# Designing a minibinder for a Streptomyces transcriptional activator domain

The target is a bacterial transcriptional activator domain-containing protein from Streptomyces.

Target sequence: MAAVGAALAHYRGPFAQGGGYLWADTVREHLGMKATDAALRLARQAEQVEASPRERDAVLTLLEHLGAIHPDHERLAQHAIRLYQACGRNDAARHTYTRLARHLSDLGLEPEPATQALNTPRTRQTR

Starting binder: SSPFLKLLVLYNEYLKAKSYEEAMKNFYEIAKNDPEYMKIYKKIKSEKDLKDMMKAFEKYLGI

Here is the predicted structure of the unmutated complex.
């Protein structure tokens, strides 16, 4: 177990030297169910038509960090796939599906039908 | 649009910033053409206001 204290000791912002985005470095080991629940709420909001590309990118960054921590978390992957597709990043969406399916397969599981349905080719036109 | 999505965007800029002045410059560049971000930007009158707002958002995230 990486200690919570060690994660806090590595946090370098804000306004300390050591710039960059620190989600994976400072909070990786204690990003638990509460952070996952918050990310799922934000993802649902980012999937709305009025969410800006900047807002969708911010949520995708968060989902990518959480997906690295929880690689078999199907709901996180579903949201990431939908957001990648909304952004026209279909290769990233397929990679996300494939990674999830591999991790689930290691557990003797398959993705849910709803998740499998997301792994279909999308047209480039969004409506 | 959701204020929490906007706070996430600003939080990412906050984490990257090397100073209060840089954070506020980056916030303004986002807010200058977006009235909803401008509402948030205008609430920040000091470095303490910024840190209080971002700390509250961290609690929302569970960090």
């Amino acid at each position: 177990m990486a200690a919570v204290g060690a994660a806090l000791a590595h946090y370098r912002g804000p306004f300390a030297q050591g710039g960059g985005y620190l989600w994976a470095d400072t909070v990786r080991e204690h990003l638990g169910m509460k952070a996952t629940d918050a990310a799922l709420r934000l993802a649902r909001q980012a999937e709305q038509v009025e969410a800006s590309p900047r807002e969708r990118d911010a949520v995708l960054t968060l989902l990518e960090h959480l997906g690295a921590i929880h690689p078999d978390h199907e709901r996180l992957a579903q949201h990431a796939i939908r957001l990648y597709q909304a952004c026209g990043r279909n290769d990233a969406a397929r990679h996300t599906y494939t990674r999830l399916a591999r991790h689930l397969s290691d557990l003797g599981l398959e993705p849910e039908p709803a998740t499998q349905a997301l792994n279909t080719p999308r047209t480039r036109q969004t409506r | 649009s959701s204020p929490f999505l906007k706070l996430l965007v600003l939080y990412n800029e906050y984490l990257k910033a090397k100073s209060y002045e840089e954070a506020m410059k980056n916030f303004y560049e986002i807010a200058k053409n977006d009235p909803e971000y401008m509402k948030i930007y205008k609430k920040i009158k000091s470095e303490k206001d910024l840190k209080d707002m971002m700390k509250a958002f961290e609690k929302y995230l569970g960090i």

Every structure and every effect on binding described here is a computed prediction, not a measurement.

## The binder's first helix

What happens when binder Asn12 to Val, in helix 1, is paired with Lys18 to Leu, in the following loop? Predicted binding is sharply reduced. In the parent, here the starting binder, Asn12 only grazes target Ala58 and Lys18 has no stable contact. The new design has no reliable placement on the target, and those sparse contacts do not explain why.

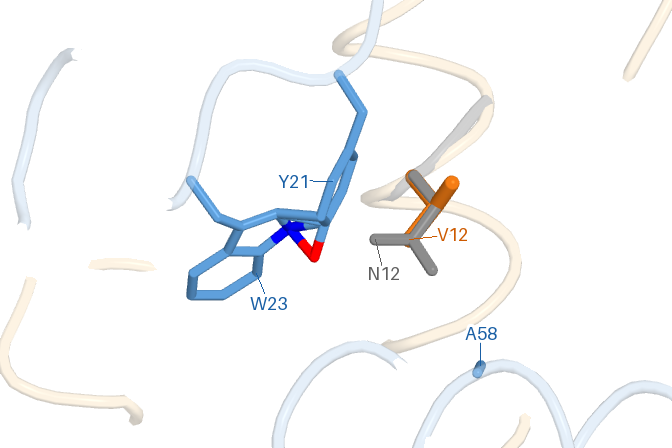
Asn12 to Val, overlaid on the parent's pose near target Tyr21, Trp23 and Ala58, with the old side chain gray, the new one orange and target residues blue. Dashes in these pictures mark polar contacts in a single prediction; only those that persist from model to model count as bonds in the text.

How does Leu5 to Lys, in helix 1, fare with Lys18 to Leu? Again predicted binding is greatly reduced, with no dependable pose. The parent's Leu5 nestles against target Leu42, Gln45, Ala46 and Glu55. Burying a charge there is probably costly, though either substitution could contribute.

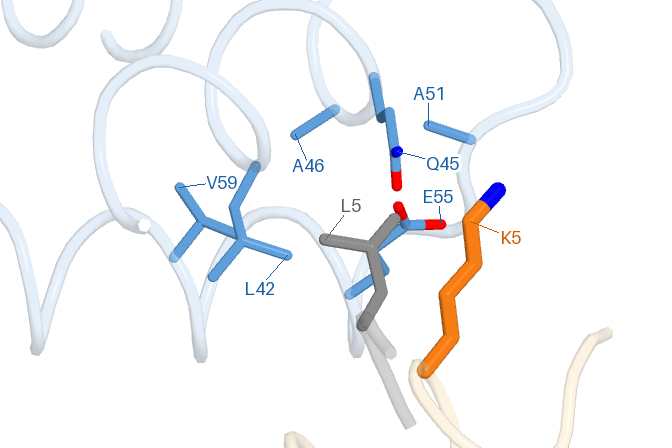
Leu5 to Lys among target Leu42, Gln45, Ala46 and Glu55.

What does Leu5 to Gln do alone? It reduces predicted binding severely. Leucine's packing gives way to an uncertain pose, so even an uncharged polar side chain seems ill suited to this partly hydrophobic pocket.

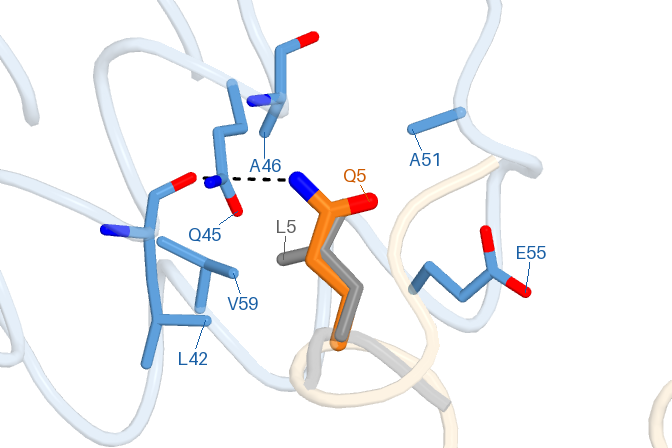
Leu5 to Gln beside target Leu42, Gln45, Ala46 and Glu55.

What follows from Lys6 to Tyr, in helix 1, with Ile63 to Lys, at the C-terminus? Predicted binding is much reduced, and the binder cannot be placed with confidence. Tyrosine cannot make Lys6's salt bridge to target Glu55, and lysine puts a charge where Ile63 lay against target Trp23. Either could account for the result. The starting binder remains the parent.

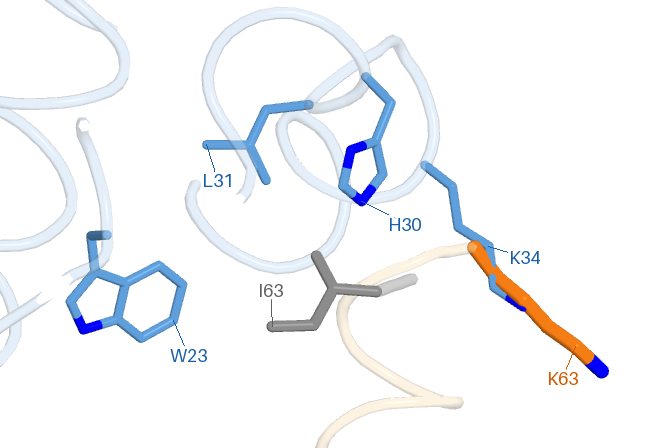
Ile63 to Lys, overlaid on the parent's pose near target Trp23, His30, Leu31 and Lys34.

## Around target Ala58 and Phe15

What about Asn12 to Gln together with Lys51 to Asn, in helix 4? Predicted binding is improved. Gln12 hydrogen-bonds to the backbone of target Ala58 and rests against that residue and Thr61, plausibly because it reaches one carbon farther than asparagine. Position 51 moves from target Phe15 to Pro14, while binder Ala17 and Leu50 gain contact with Phe15. The credit cannot be divided, and both substitutions enter the new parent.

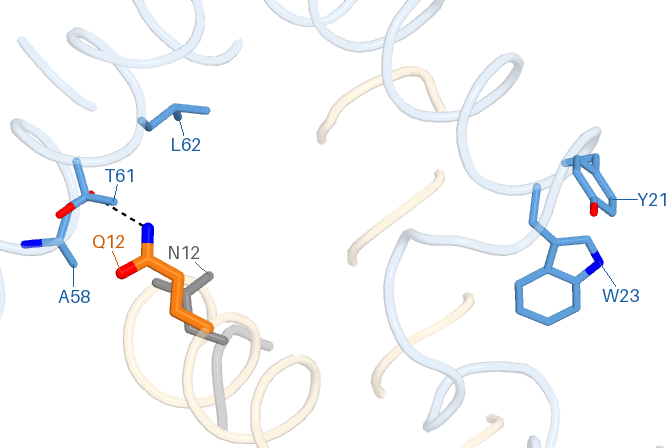
Asn12 to Gln near target Ala58, Thr61 and Leu62.

How does this parent respond to Leu8 to Ile, in helix 1, plus Ser19 to Ile, in the loop? The design shows greatly reduced predicted binding. Leu8 spans target Ala58, Val59 and Leu62, whereas isoleucine, branched nearer the backbone, meets only Ala58. Position 19 loses its light touch on target Phe15. The pose shifts, and binder Val9 gains contact with Ala58.

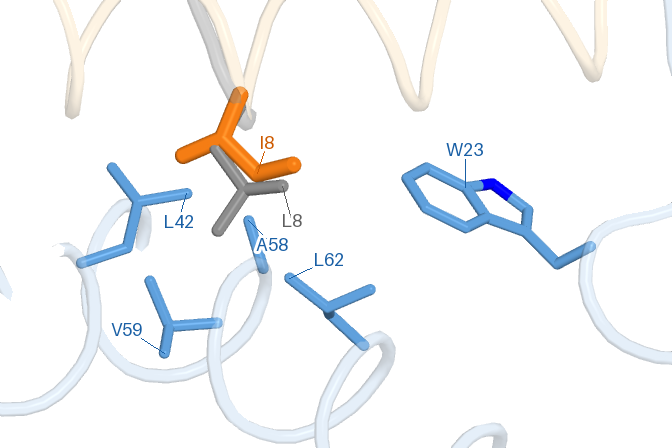
Leu8 to Ile near target Ala58, Val59 and Leu62.

What comes of Leu5 to Met with Ala17 to Met, in the loop? Predicted binding is reduced. Met5 keeps target Gln45, Ala46 and Glu55 and adds Ala51 and Val59, but leaves Leu42. In a shifted pose, binder Tyr60 finds target Ala38, while position 17 and binder Tyr14, Ala23 and Leu50 all lose target Phe15. The new contacts apparently do not offset those losses.

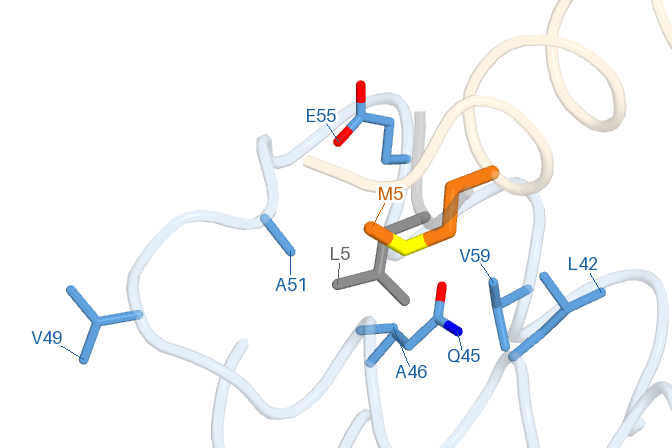
Leu5 to Met among target Leu42, Gln45, Ala46, Ala51, Glu55 and Val59.

What is the effect of Gln12 to Asp with Tyr37 to Asn, in helix 3? A large reduction in predicted binding follows. Asp12 only brushes target Ala58, and its short, charged side chain cannot donate glutamine's hydrogen bond. Asn37 loses tyrosine's hydrogen bond to target Glu55. Both losses may matter, as may a change of pose that takes binder Tyr14, Ala17 and Ala23 off target Phe15.

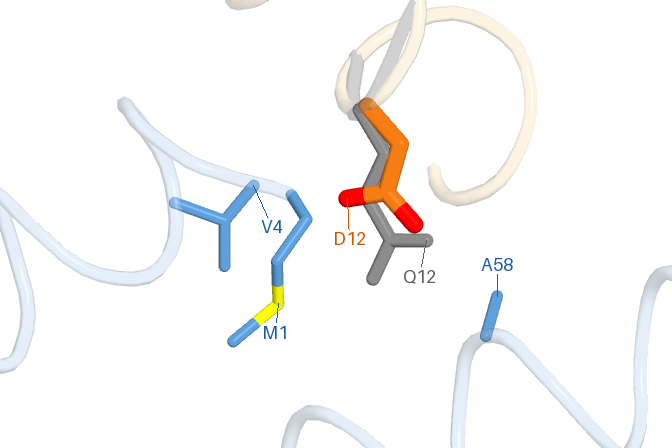
Gln12 to Asp near target Met1, Val4 and Ala58, with the parent overlaid on the new pose.

## Around target Arg54 and Glu55

How do Lys18 to Arg and Ile30 to Met, in helix 2, fare together? They reduce predicted binding. Met30 lies against target Arg54 as isoleucine does, while Arg18 gives up lysine's faint contacts with target Arg12 and Phe15. The cost may be indirect: binder Ala17 leaves target Phe15, and binder Tyr37 no longer hydrogen-bonds to target Glu55.

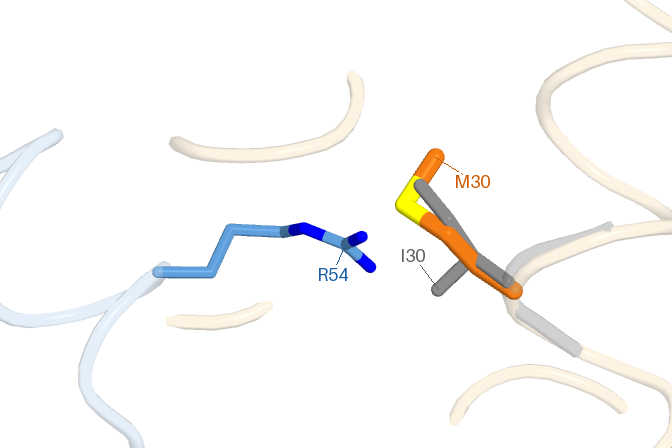
Ile30 to Met beside target Arg54, with the parent overlaid on the new pose.

What if Lys6 to Arg accompanies Leu8 to Phe? Predicted binding is strongly reduced. Despite keeping the charge, Arg6 hardly reaches target Glu55, which gains a hydrogen bond from binder Ser1. Phe8 keeps leucine's partners and adds target Leu42. But the pose moves, and binder Leu5, Gln12 and Ala17 lose target Leu42, Thr61 and Phe15, respectively. The larger side chains may push the helix out of position.

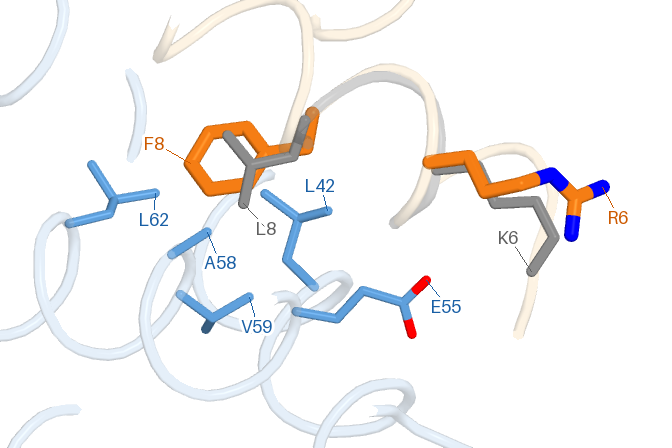
Leu8 to Phe and Lys6 to Arg near target Leu42, Glu55, Ala58, Val59 and Leu62.

What does Ile30 to Leu do by itself? Predicted binding is reduced. Leucine only skims target Arg54, which forms a new salt bridge with binder Glu13. Meanwhile binder Leu8, Gln12 and Ala17 part from target Leu62, Thr61 and Phe15, respectively. Isoleucine's shape may help seat the wider interface. The parent stays the same.

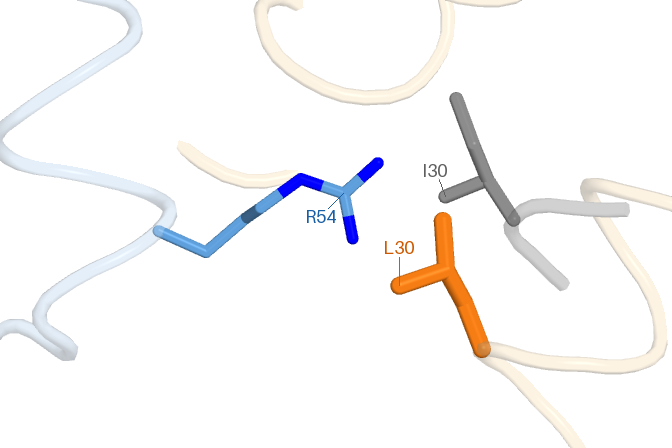
Ile30 to Leu beside target Arg54.

## Along helix 1 and into the loop

How does Leu5 to Tyr fare? The substitution leaves predicted binding greatly reduced, with no trustworthy pose. A rigid ring with a polar tip is probably a poor match for the space leucine fills beside target Leu42 and Ala46.

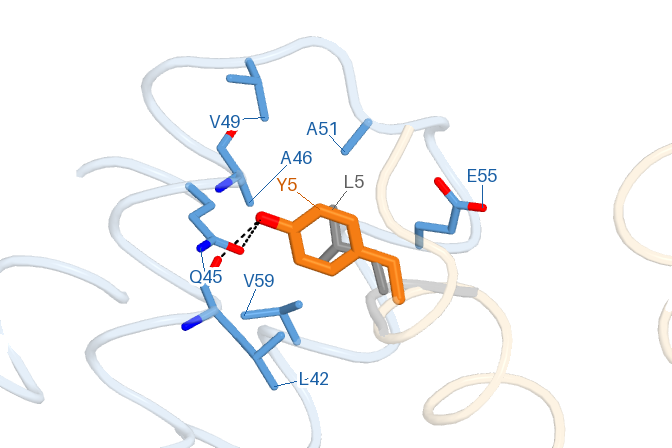
Leu5 to Tyr among target Leu42, Gln45, Ala46 and Glu55.

And Leu8 to Ile on its own? Predicted binding is reduced, though less than when Ser19 to Ile comes with it. Ile8 again keeps target Ala58 but loses Val59 and Leu62, and binder Ala17 slips off target Phe15. Since the two side chains are isomers, shape seems to matter beyond hydrophobicity. The comparison also suggests that isoleucine at position 19 carries its own cost.

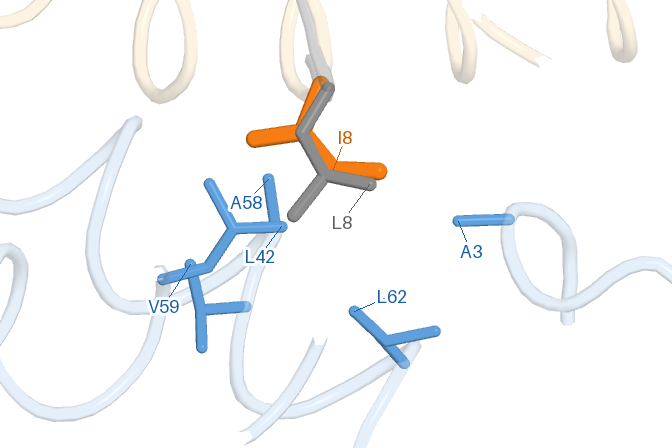
Leu8 to Ile near target Leu42, Ala58, Val59 and Leu62.

What results from Phe4 to Pro, early in helix 1, with Asp52 to Glu, in helix 4? This design improves predicted binding and becomes the parent. Position 4 only grazes target Leu42 and Gln45 before and after, and position 52 has no lasting contact, so contacts do not explain the gain. Proline often suits a helix's first turn, and glutamate favors helices more than aspartate does, so the binder's own fold may benefit.

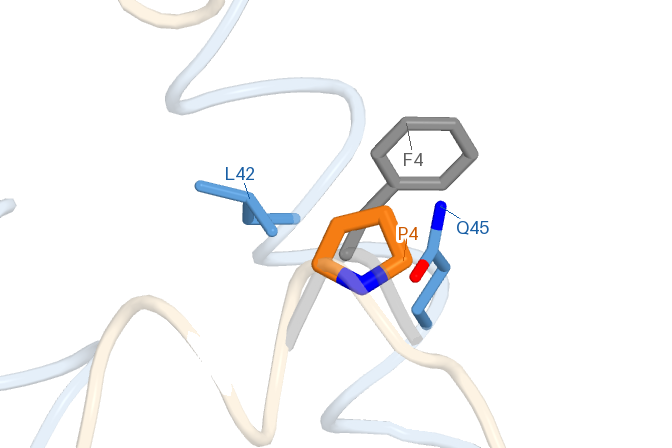
Phe4 to Pro near target Leu42 and Gln45.

What about Pro3 to Glu, at the start of helix 1? Predicted binding is improved, and this substitution is carried forward. Neither residue has a stable target contact. A negative charge can stabilize a helix's N-terminal end, which is one possible explanation.

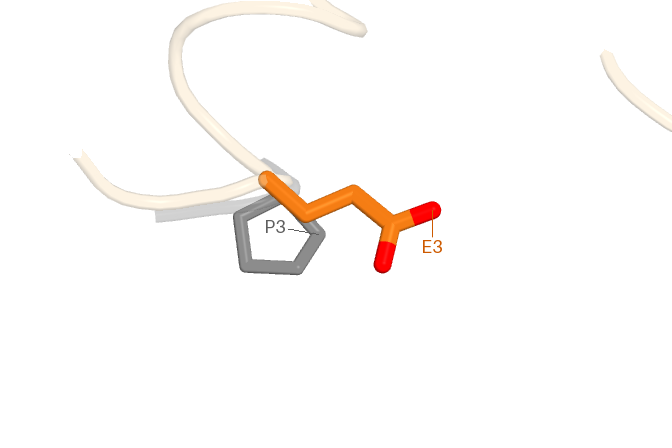
Pro3 to Glu, with no target residue close enough to be drawn.

How does the parent respond to Leu15 to Lys, at the end of helix 1, with Lys18 to Ser? Predicted binding is essentially unchanged, and the parent is kept. Position 15 loses its packing on target Trp23, and position 18 its slight contact with target Phe15. These contacts seem dispensable, unless the two substitutions offset each other.

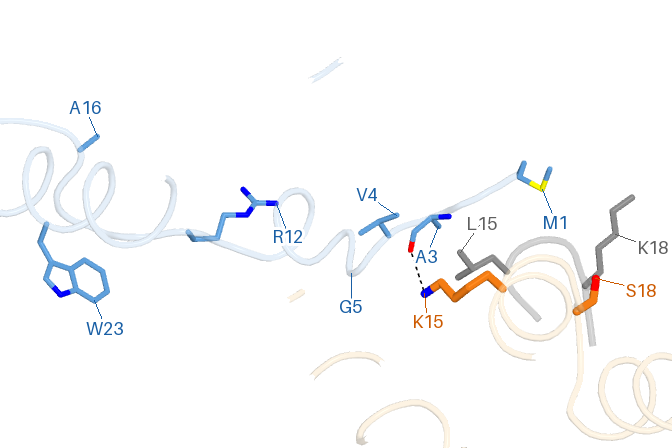
Leu15 to Lys and Lys18 to Ser near target Arg12, Ala16 and Trp23.

What happens with Leu8 to Phe plus Ala17 to Met? The pair reduces predicted binding. Position 17 just touches target Phe15 either way. Phe8 again adds target Leu42 to leucine's contacts, but binder Tyr60 loses that residue and binder Gln12 loses target Thr61. The ring may crowd its neighbors, although it is never tested alone.

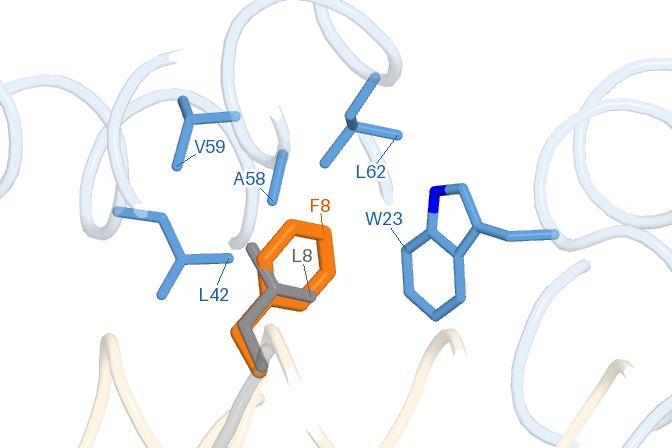
Leu8 to Phe among target Leu42, Ala58, Val59 and Leu62.

## The whole interface

The best design is the one produced by Pro3 to Glu, which also carries Phe4 to Pro, Asn12 to Gln, Lys51 to Asn and Asp52 to Glu. Its predicted binding is greatly improved over the start, and its interface is modelled with confidence.

Final binder: SSEPLKLLVLYQEYLKAKSYEEAMKNFYEIAKNDPEYMKIYKKIKSEKDLNEMMKAFEKYLGI

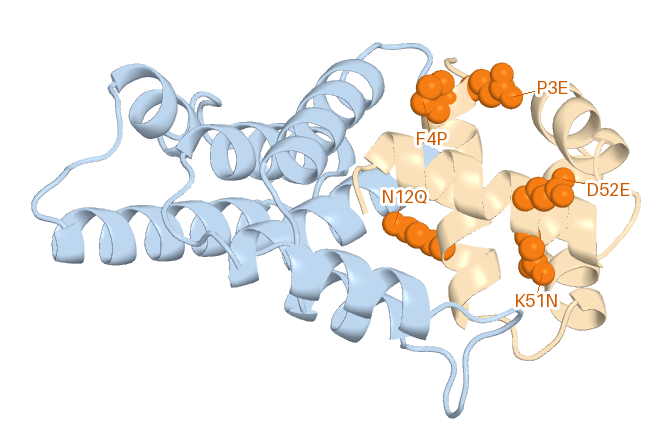
The final complex, with the target pale blue, the binder pale orange and side chains that differ from the start as orange spheres.

For this target, the predictions favor a first helix anchored by two leucines: Leu5 against target Leu42, Gln45, Ala46 and Glu55, and Leu8 against target Ala58, Val59 and Leu62. Every design replacing either has reduced predicted binding. They disfavor polar or aromatic side chains at position 5, and isoleucine and probably phenylalanine at position 8.

Around these anchors, they favor Gln12 reaching the backbone of target Ala58, Lys6 and Tyr37 pairing with target Glu55, and Ile30 against target Arg54. Of these, only position 30 is tested alone. Packing on target Phe15, supplied in the final design by binder Tyr14, Tyr20, Glu47 and Leu50, also appears worth preserving, since contact there erodes in many weaker designs. Away from the main contacts, the predictions favor Glu3 and the pairing of Pro4 with Glu52, while an extra contact that displaces existing ones tends to bring no predicted benefit.